The binder covered a mostly helical surface of a tail assembly chaperone protein from an unclassified Caudoviricetes phage, where hydrophobic side chains lay among polar and charged ones, with a strand at one edge.

Target sequence: MGIGLGEVEIKLMNAAGELQPVTLKPSLRATKLLSRNEGGLMATAQQIMNLNLDTFVRVIDLGVGFTEKGKEGLDQRVYDTGLAELSAPLVRFVHILINGGKPPKDSGEVDDEGEAGGNS

Starting nanobody (VHH), numbered sequentially along its chain: QVQLQESGGGLVQAGGSLRLSCAASGTLSNIVMMGWYRQAPGKEREFVATILSDGFILYADSVKGRFTISRDNAKNTVYLQMNSLKPEDTAVYYCAVVIERGGYYRYWGQGTQVTVSS

Predicted structure:
Amino acid sequence: MGIGLGEVEIKLMNAAGELQPVTLKPSLRATKLLSRNEGGLMATAQQIMNLNLDTFVRVIDLGVGFTEKGKEGLDQRVYDTGLAELSAPLVRFVHILINGGKPPKDSGEVDDEGEAGGNS
Amino acid sequence: QVQLQESGGGLVQAGGSLRLSCAASGTLSNIVMMGWYRQAPGKEREFVATILSDGFILYADSVKGRFTISRDNAKNTVYLQMNSLKPEDTAVYYCAVVIERGGYYRYWGQGTQVTVSS
Repeated sequence: MGIGLGEVEIKLMNAAGELQPVTLKPSLRATKLLSRNEGGLMATAQQIMNLNLDTFVRVIDLGVGFTEKGKEGLDQRVYDTGLAELSAPLVRFVHILINGGKPPKDSGEVDDEGEAGGNS
Repeated sequence: QVQLQESGGGLVQAGGSLRLSCAASGTLSNIVMMGWYRQAPGKEREFVATILSDGFILYADSVKGRFTISRDNAKNTVYLQMNSLKPEDTAVYYCAVVIERGGYYRYWGQGTQVTVSS
């Protein structure tokens, strides 16, 4: 995936029934607007894991930066794509926002090959 | 194709502990999320805990402070340590794994029963 630091690529269904790549870009604006909700960015991540459609739509809207016209029907596109399939990349995006727009270090995963027993 | 096998369920008294395991096998080239859901009789399946490949961990409010999720990447295994169990934790617990391979694909285990008696 050809994406910049802290950016997350997802695929969204278009009107033709094809998955179309879009990029979520971290920003102070997205962080501020998502933080206004009760419980902040952590609540946003929990709502994604609870498959709350409105939360998916809001995170994607703020990550892409759609215009008012451009976001028409976004809820239908998100529904058609699948909430369960989108949950992992969206939670990763929220985690990047929590980390100031930077991808987190690989600190929770001790084995880069997945074969050797690491320090555990 | 991805296969998931849960283990570690059983009957336990309230206040007790259980440790669930879920081993993933098959085509596992890019696991981006591993986690646990549960479904009690007559209720919808609900989120319990998840761990992302970048180390982000989330818990449902109902289990926070009592359950701990962890993983062993060498074994492609996710664990759920369940302490201070309550009868309301009684459910079938399902492992879930998300693989990124030109898209995101979620796979479910067959479930393991946890029963907490009062």

All structures, and every judgment of stronger or weaker binding, came from computation rather than measurement.

At the start, the binder's CDR2 residues Leu52, Phe56 and Leu58 lay over a patch around target Val91, while binder Met33, Phe47 and Thr50 gathered at target Met49. CDR3 reached the target helix around Ala88 and the strand at Lys11. Each candidate was built on and compared with the best design so far, called the reference.

Candidate 1 combined D54S, L58I and G103T, and was predicted to bind more tightly than the starting design. In CDR2, Ile58 kept the leucine's contacts with target Ala45 and Val91 but exchanged Met42 for Gln46 and Met49. Binder Ser54 stayed against target Pro104 without the aspartate's hydrogen bond to His95, and CDR3 position 103 still made no lasting contact. The branched isoleucine may have fitted the helical surface better, although the pose shifted and no edit was isolated. This became the reference.

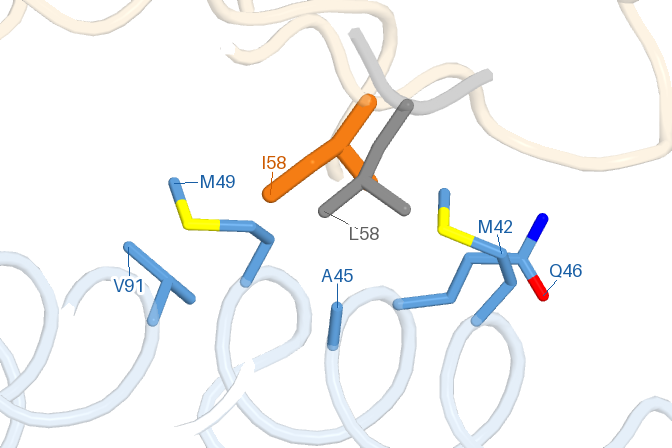
L58I, with the old side chain gray, the new one orange, and target Met42, Ala45, Gln46, Met49 and Val91 blue. In every panel, a dashed line is a polar contact in that particular model; the text counts only contacts that most of the models share.

After S54D and I58F in candidate 2, the predicted interface was far less stable, and the binder could not be placed reliably. Binder Asp54 had been accommodated at the start, so suspicion fell on Phe58, whose ring may have been too bulky for the space among target Ala45, Met49 and Val91. Neither edit was kept.

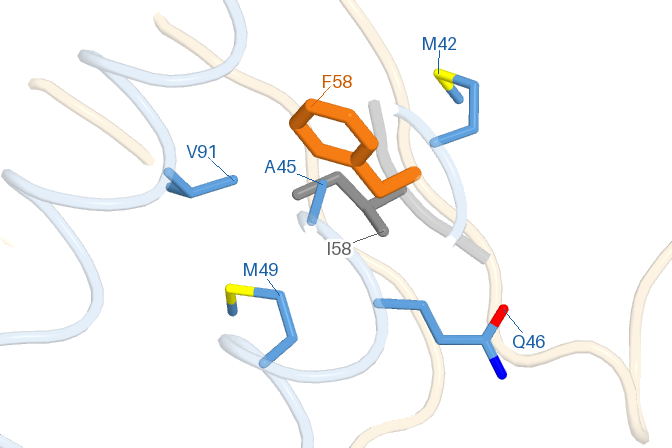
I58F beside target Met42, Ala45, Gln46, Met49 and Val91.

Carrying S53L, Y104M and R106S, candidate 3 was expected to bind far worse than the reference. Previously, binder Ser53 had grazed target Ser107, while in CDR3 Tyr104 had rested on target Pro89 and Arg106 had hydrogen-bonded to target Ser87. Losing an aromatic ring against proline was a plausible cost, but no dependable pose emerged to show it. All were dropped.

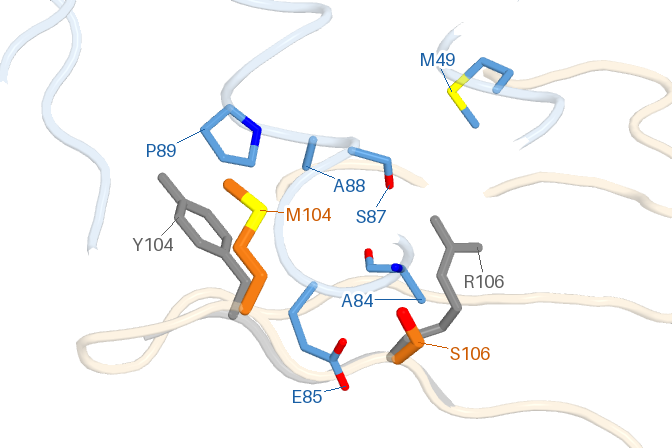
Y104M and R106S, laid onto the earlier pose, near target Ala84, Ser87 and Pro89.

Candidate 4, the S53N and F56H variant, was predicted to bind far less tightly and was discarded. Binder Phe56 had lain against target Met42, Ala45, His95 and Ile98, a largely nonpolar patch that a smaller, more polar histidine may have suited poorly. The new placement was uncertain, and a contribution from binder Asn53 could not be excluded.

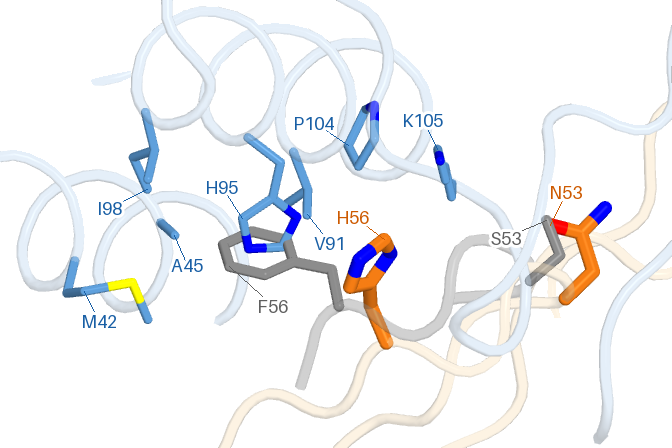
F56H and S53N near target Met42, Ala45, His95, Ile98 and Pro104.

With G55R and F56Q in candidate 5, the modelled interface was far less stable. Binder Arg55 gained a hydrogen bond to target Ser107, but binder Gln56 touched only target His95 and Pro104, giving up Met42, Ala45 and Ile98. The pose moved, separating binder Leu52 from target Arg92. A new polar link apparently did not repay the lost hydrophobic cover, and the reference stood.

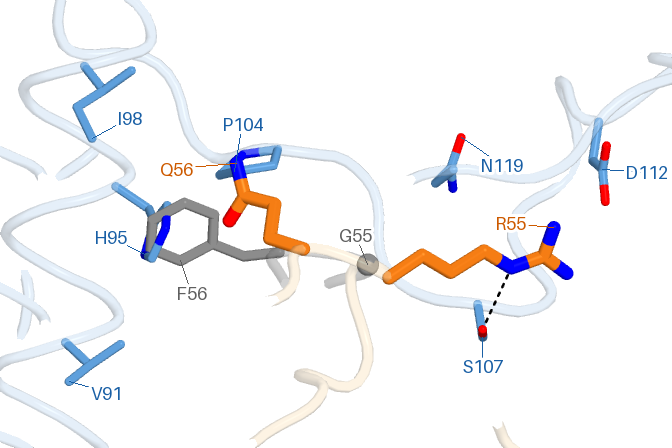
F56Q and G55R near target His95, Ile98, Pro104 and Ser107.

Carrying I51P and Y104W, candidate 6 was computed to bind far worse, with no trustworthy pose. Binder Ile51 had made no steady target contact, but proline there could have distorted the strand leading into the CDR2 loop. Tryptophan also enlarged the ring that had met target Pro89. The effects could not be separated, and both edits were dropped.

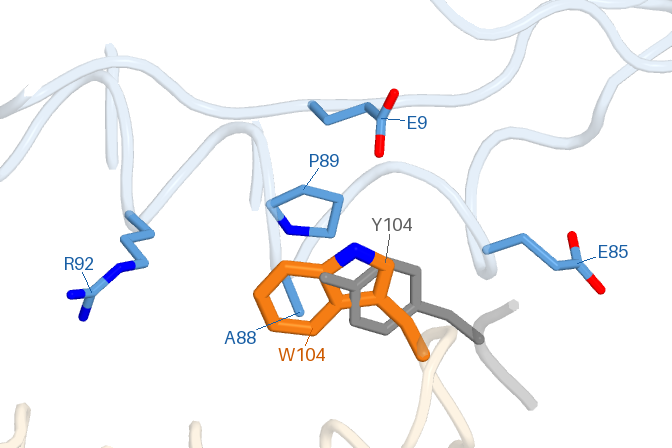
Y104W beside target Glu9, Glu85, Ala88, Pro89 and Arg92.

Candidate 7, with Y105R and R106F in CDR3, was predicted to bind more tightly than the reference. Binder position 106 traded its hydrogen bond to target Ser87 for a ring against Ala84, and binder Arg105 brushed target Glu85, where tyrosine had made no lasting contact. The pose shifted, bringing binder Met33 against target Ser87. Nonpolar packing, a positive charge near the glutamate, or both may have helped. This became the reference.

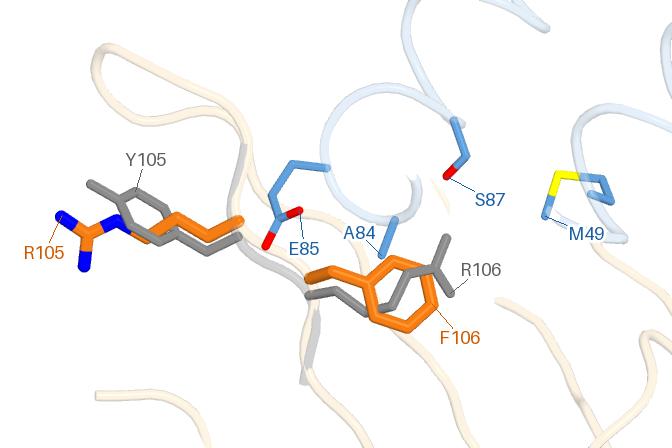
R106F and Y105R near target Met49, Ala84, Glu85 and Ser87.

After N30G and V98N in candidate 8, the computed interface was more stable. In CDR3, Asn98 retained the valine's contact with target Ala88 and added a hydrogen bond to the backbone of Ala84. Nearby, binder Glu100 gained a salt bridge to target Arg92, and binder Tyr104 reached target Leu86 and hydrogen-bonded to the Lys11 backbone, although binder Phe56 lost target Ala45. The amide may have seated CDR3 better, but an indirect effect of CDR1 position 30, which had no steady contact before or after, remained possible. Both edits entered the reference.

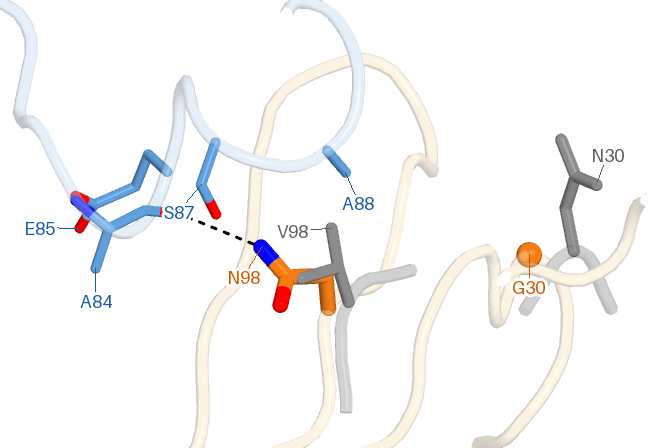
V98N and N30G, shown with target Ala84, Glu85, Ser87 and Ala88.

Carrying F56T and Y104N, candidate 9 was expected to bind far worse and was set aside. In a shifted pose, binder Thr56 kept target His95 but lost Met42 and Ile98. Binder Asn104 touched target Glu85 and bonded to it through its own backbone, but no longer reached Lys11, Leu86 or Pro89. Small polar residues seemed unable to span what the rings had covered.

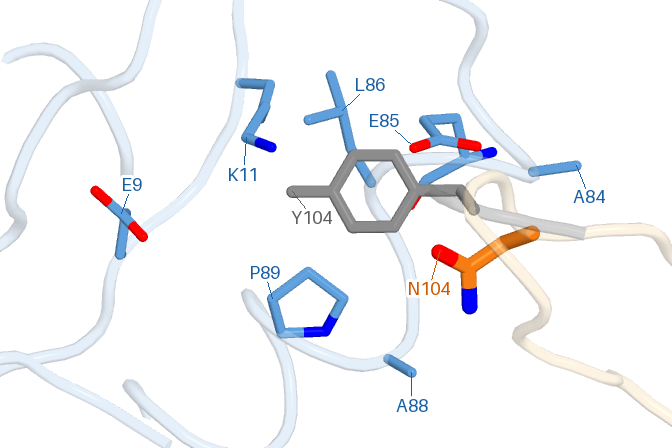
Y104N near target Lys11, Glu85, Leu86 and Pro89.

Candidate 10, the G102Y and Y104W variant, was predicted to bind less tightly. Binder position 102 kept its backbone hydrogen bond to target Lys11. Binder Trp104 spread over target Glu85, Ala88, Pro89 and Arg92, but lost Leu86 and the tyrosine's bond to the Lys11 backbone. A broader ring perhaps could not replace that link to the strand. Neither edit was kept.

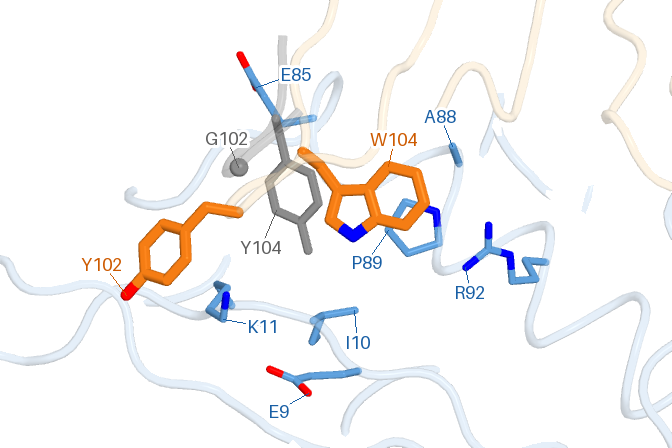
Y104W and G102Y near target Lys11, Glu85, Ala88, Pro89 and Arg92.

After I58L and F106R in candidate 11, both returns to starting residues, the modelled interface was far less stable. Binder Leu58 lost target Met42 and Val91, which isoleucine touched in the current reference. Binder Arg106 recovered its hydrogen bond to target Ser87 but lacked the phenylalanine's contact with Glu85. Close packing seemed to matter more than that bond, though the cost could not be divided between the edits. The reference stood.

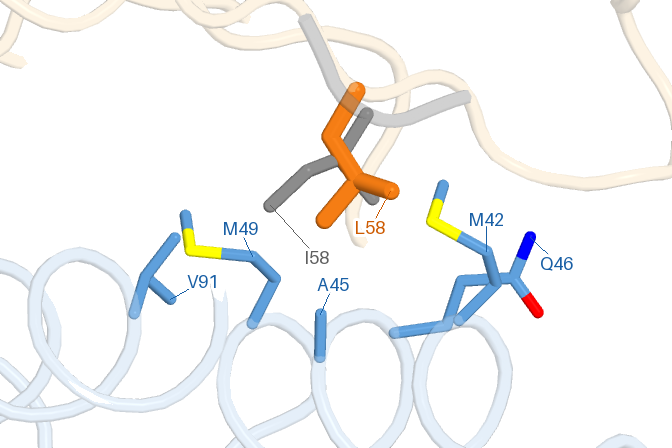
I58L among target Met42, Ala45, Gln46, Met49 and Val91.

Carrying G55T and Y104S, candidate 12 was computed to bind far worse and was dropped. Binder Thr55 made a new hydrogen bond to target Asp106, whereas binder Ser104 retained only target Glu85. The pose moved, and binder Leu52 left target Arg92. Serine offered a hydroxyl, but probably lacked the reach and surface that tyrosine brought to target Lys11, Leu86 and Pro89.

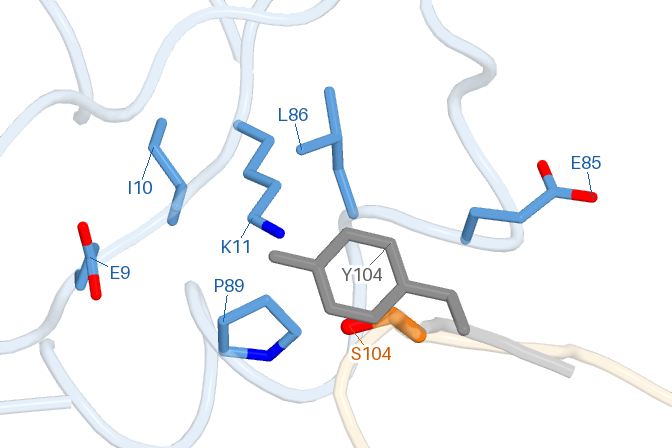
Y104S near target Lys11, Glu85, Leu86 and Pro89.

Candidate 13, with S53D, Y59F and N98L, was predicted to bind far less tightly. Binder Phe59 preserved the backbone hydrogen bond to target Gln46, and binder Asp53 only skimmed target Arg92. Binder Leu98 still met target Ala88, but its side chain could not hydrogen-bond to Ala84. As the pose shifted, binder Leu52 and Glu100 lost target Arg92, and binder Gly102 lost target Lys11. This was consistent with the asparagine helping to position CDR3, without proving it. The edits were discarded.

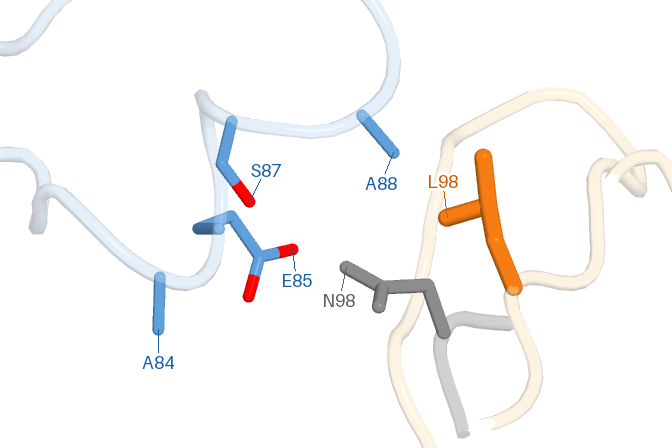
N98L beside target Ala84, Glu85, Ser87 and Ala88.

With E100Q and Y104F in candidate 14, the predicted interface was less stable. The binder's neutral Gln100 lost the salt bridge to target Arg92. Binder Phe104 stayed on target Glu85 and Pro89 but lost Leu86 and the bond to the Lys11 backbone. Since both edits largely preserved shape, the charge, the hydroxyl or both probably mattered. Neither was kept.

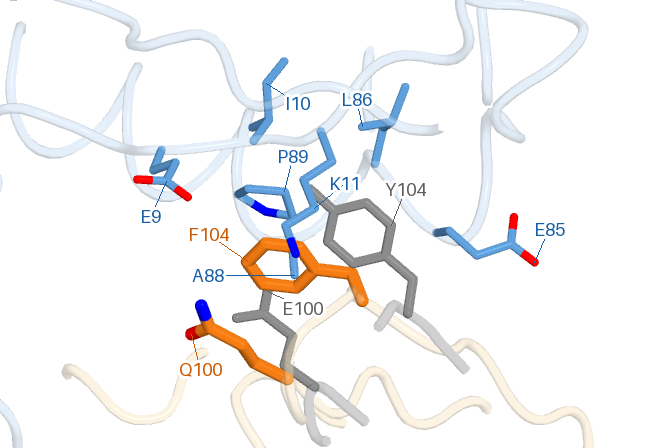
Y104F and E100Q, shown with target Lys11, Glu85, Leu86 and Pro89.

Carrying L52Y and Y104F, candidate 15 was expected to bind far worse. Binder Phe104 again lacked the bond to target Lys11. Binder Tyr52 kept target Val91 but left Arg92 for Met49 and Ala88, while binder Met33 lost target Met49, Ser87 and Ala88 in the altered pose. The larger ring may have crowded out its CDR1 neighbour. The reference was unchanged.

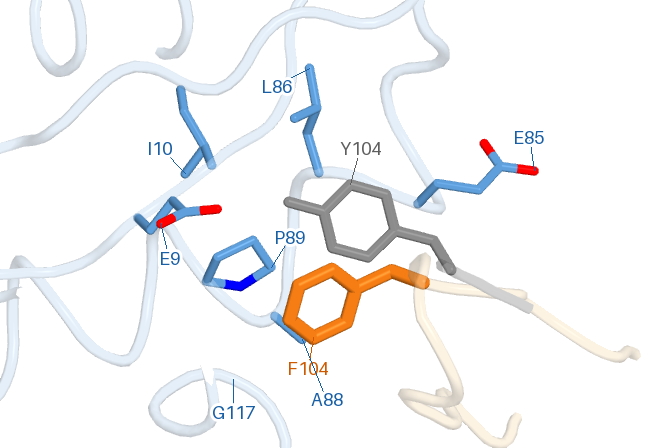
Y104F near target Glu85, Leu86, Ala88 and Pro89.

Candidate 16, the L52E and F56L variant, was predicted to bind far less tightly and was set aside. Binder Glu52 formed a salt bridge with target Arg92, but binder Glu100 lost its own. Binder Leu56 fell short of target Ile98, and in the shifted pose binder Tyr104 lost target Leu86 and its bond to Lys11. The new charge apparently just displaced an existing pairing, and leucine may have been too small to replace the ring.

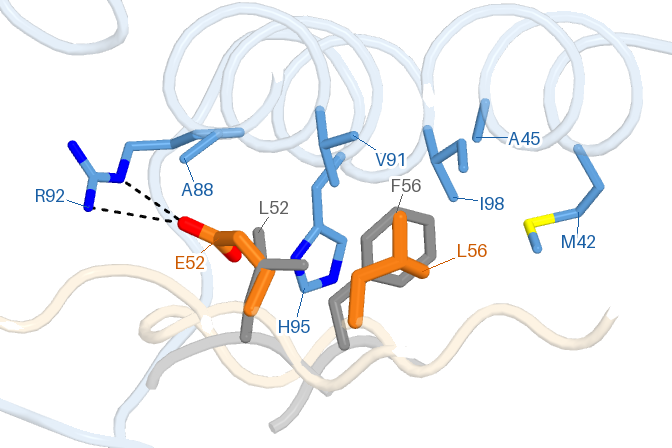
F56L and L52E near target Met42, Val91, Arg92, His95 and Ile98.

After V32L and F56R in candidate 17, the computed interface was far less stable, with no reliable placement. CDR1 Val32 had been only marginally in touch with target Ala88 and Arg92. The likelier problem was a charged arginine where phenylalanine had covered target Met42, His95 and Ile98, though no new contacts were available to confirm this. Both edits were dropped.

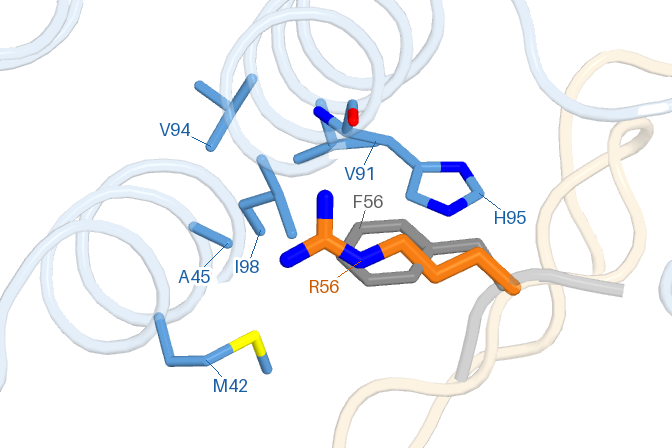
F56R, laid onto the earlier pose, near target Met42, Val91, His95 and Ile98.

The best design overall was candidate 8, predicted to bind far better than the start and modelled with a confident interface. It carried N30G, D54S, L58I, V98N, G103T, Y105R and R106F.

Final sequence: QVQLQESGGGLVQAGGSLRLSCAASGTLSGIVMMGWYRQAPGKEREFVATILSSGFIIYADSVKGRFTISRDNAKNTVYLQMNSLKPEDTAVYYCAVNIERGTYRFYWGQGTQVTVSS

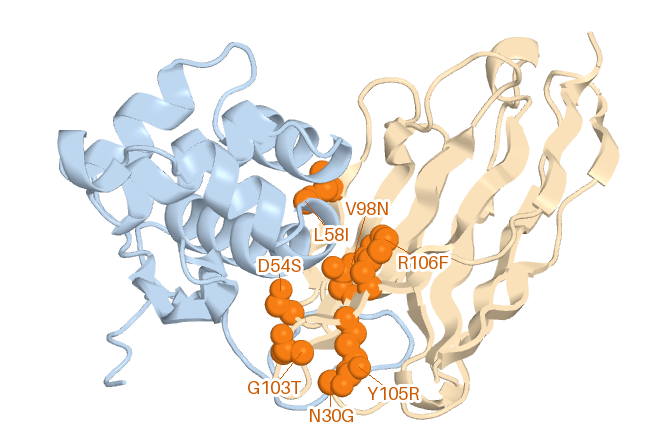
The final complex, with the target pale blue, the binder pale orange and side chains changed from the start as orange spheres.

For this target, the predictions favored a closely fitted hydrophobic CDR2: Phe56 over target Met42, His95 and Ile98, Ile58 among target Ala45, Met49 and Val91, and Leu52 against target Val91 and Arg92. Binder Met33, Phe47 and Thr50 also surrounded target Met49, but were never varied.

In CDR3 they favored a mix of rings and well-placed polar groups. These were a small amide at 98 bonding to the backbone of target Ala84, an acid at 100 pairing with target Arg92, tyrosine at 104 linking target Pro89 to the Lys11 backbone, and phenylalanine at 106 against target Ala84 and Glu85.

They disfavored every candidate that replaced binder Phe56 or Tyr104, as well as bulky rings at binder positions 52 and 58 and new polar bonds gained at the expense of existing packing. Because edits always came in groups, each single-position preference remained an inference.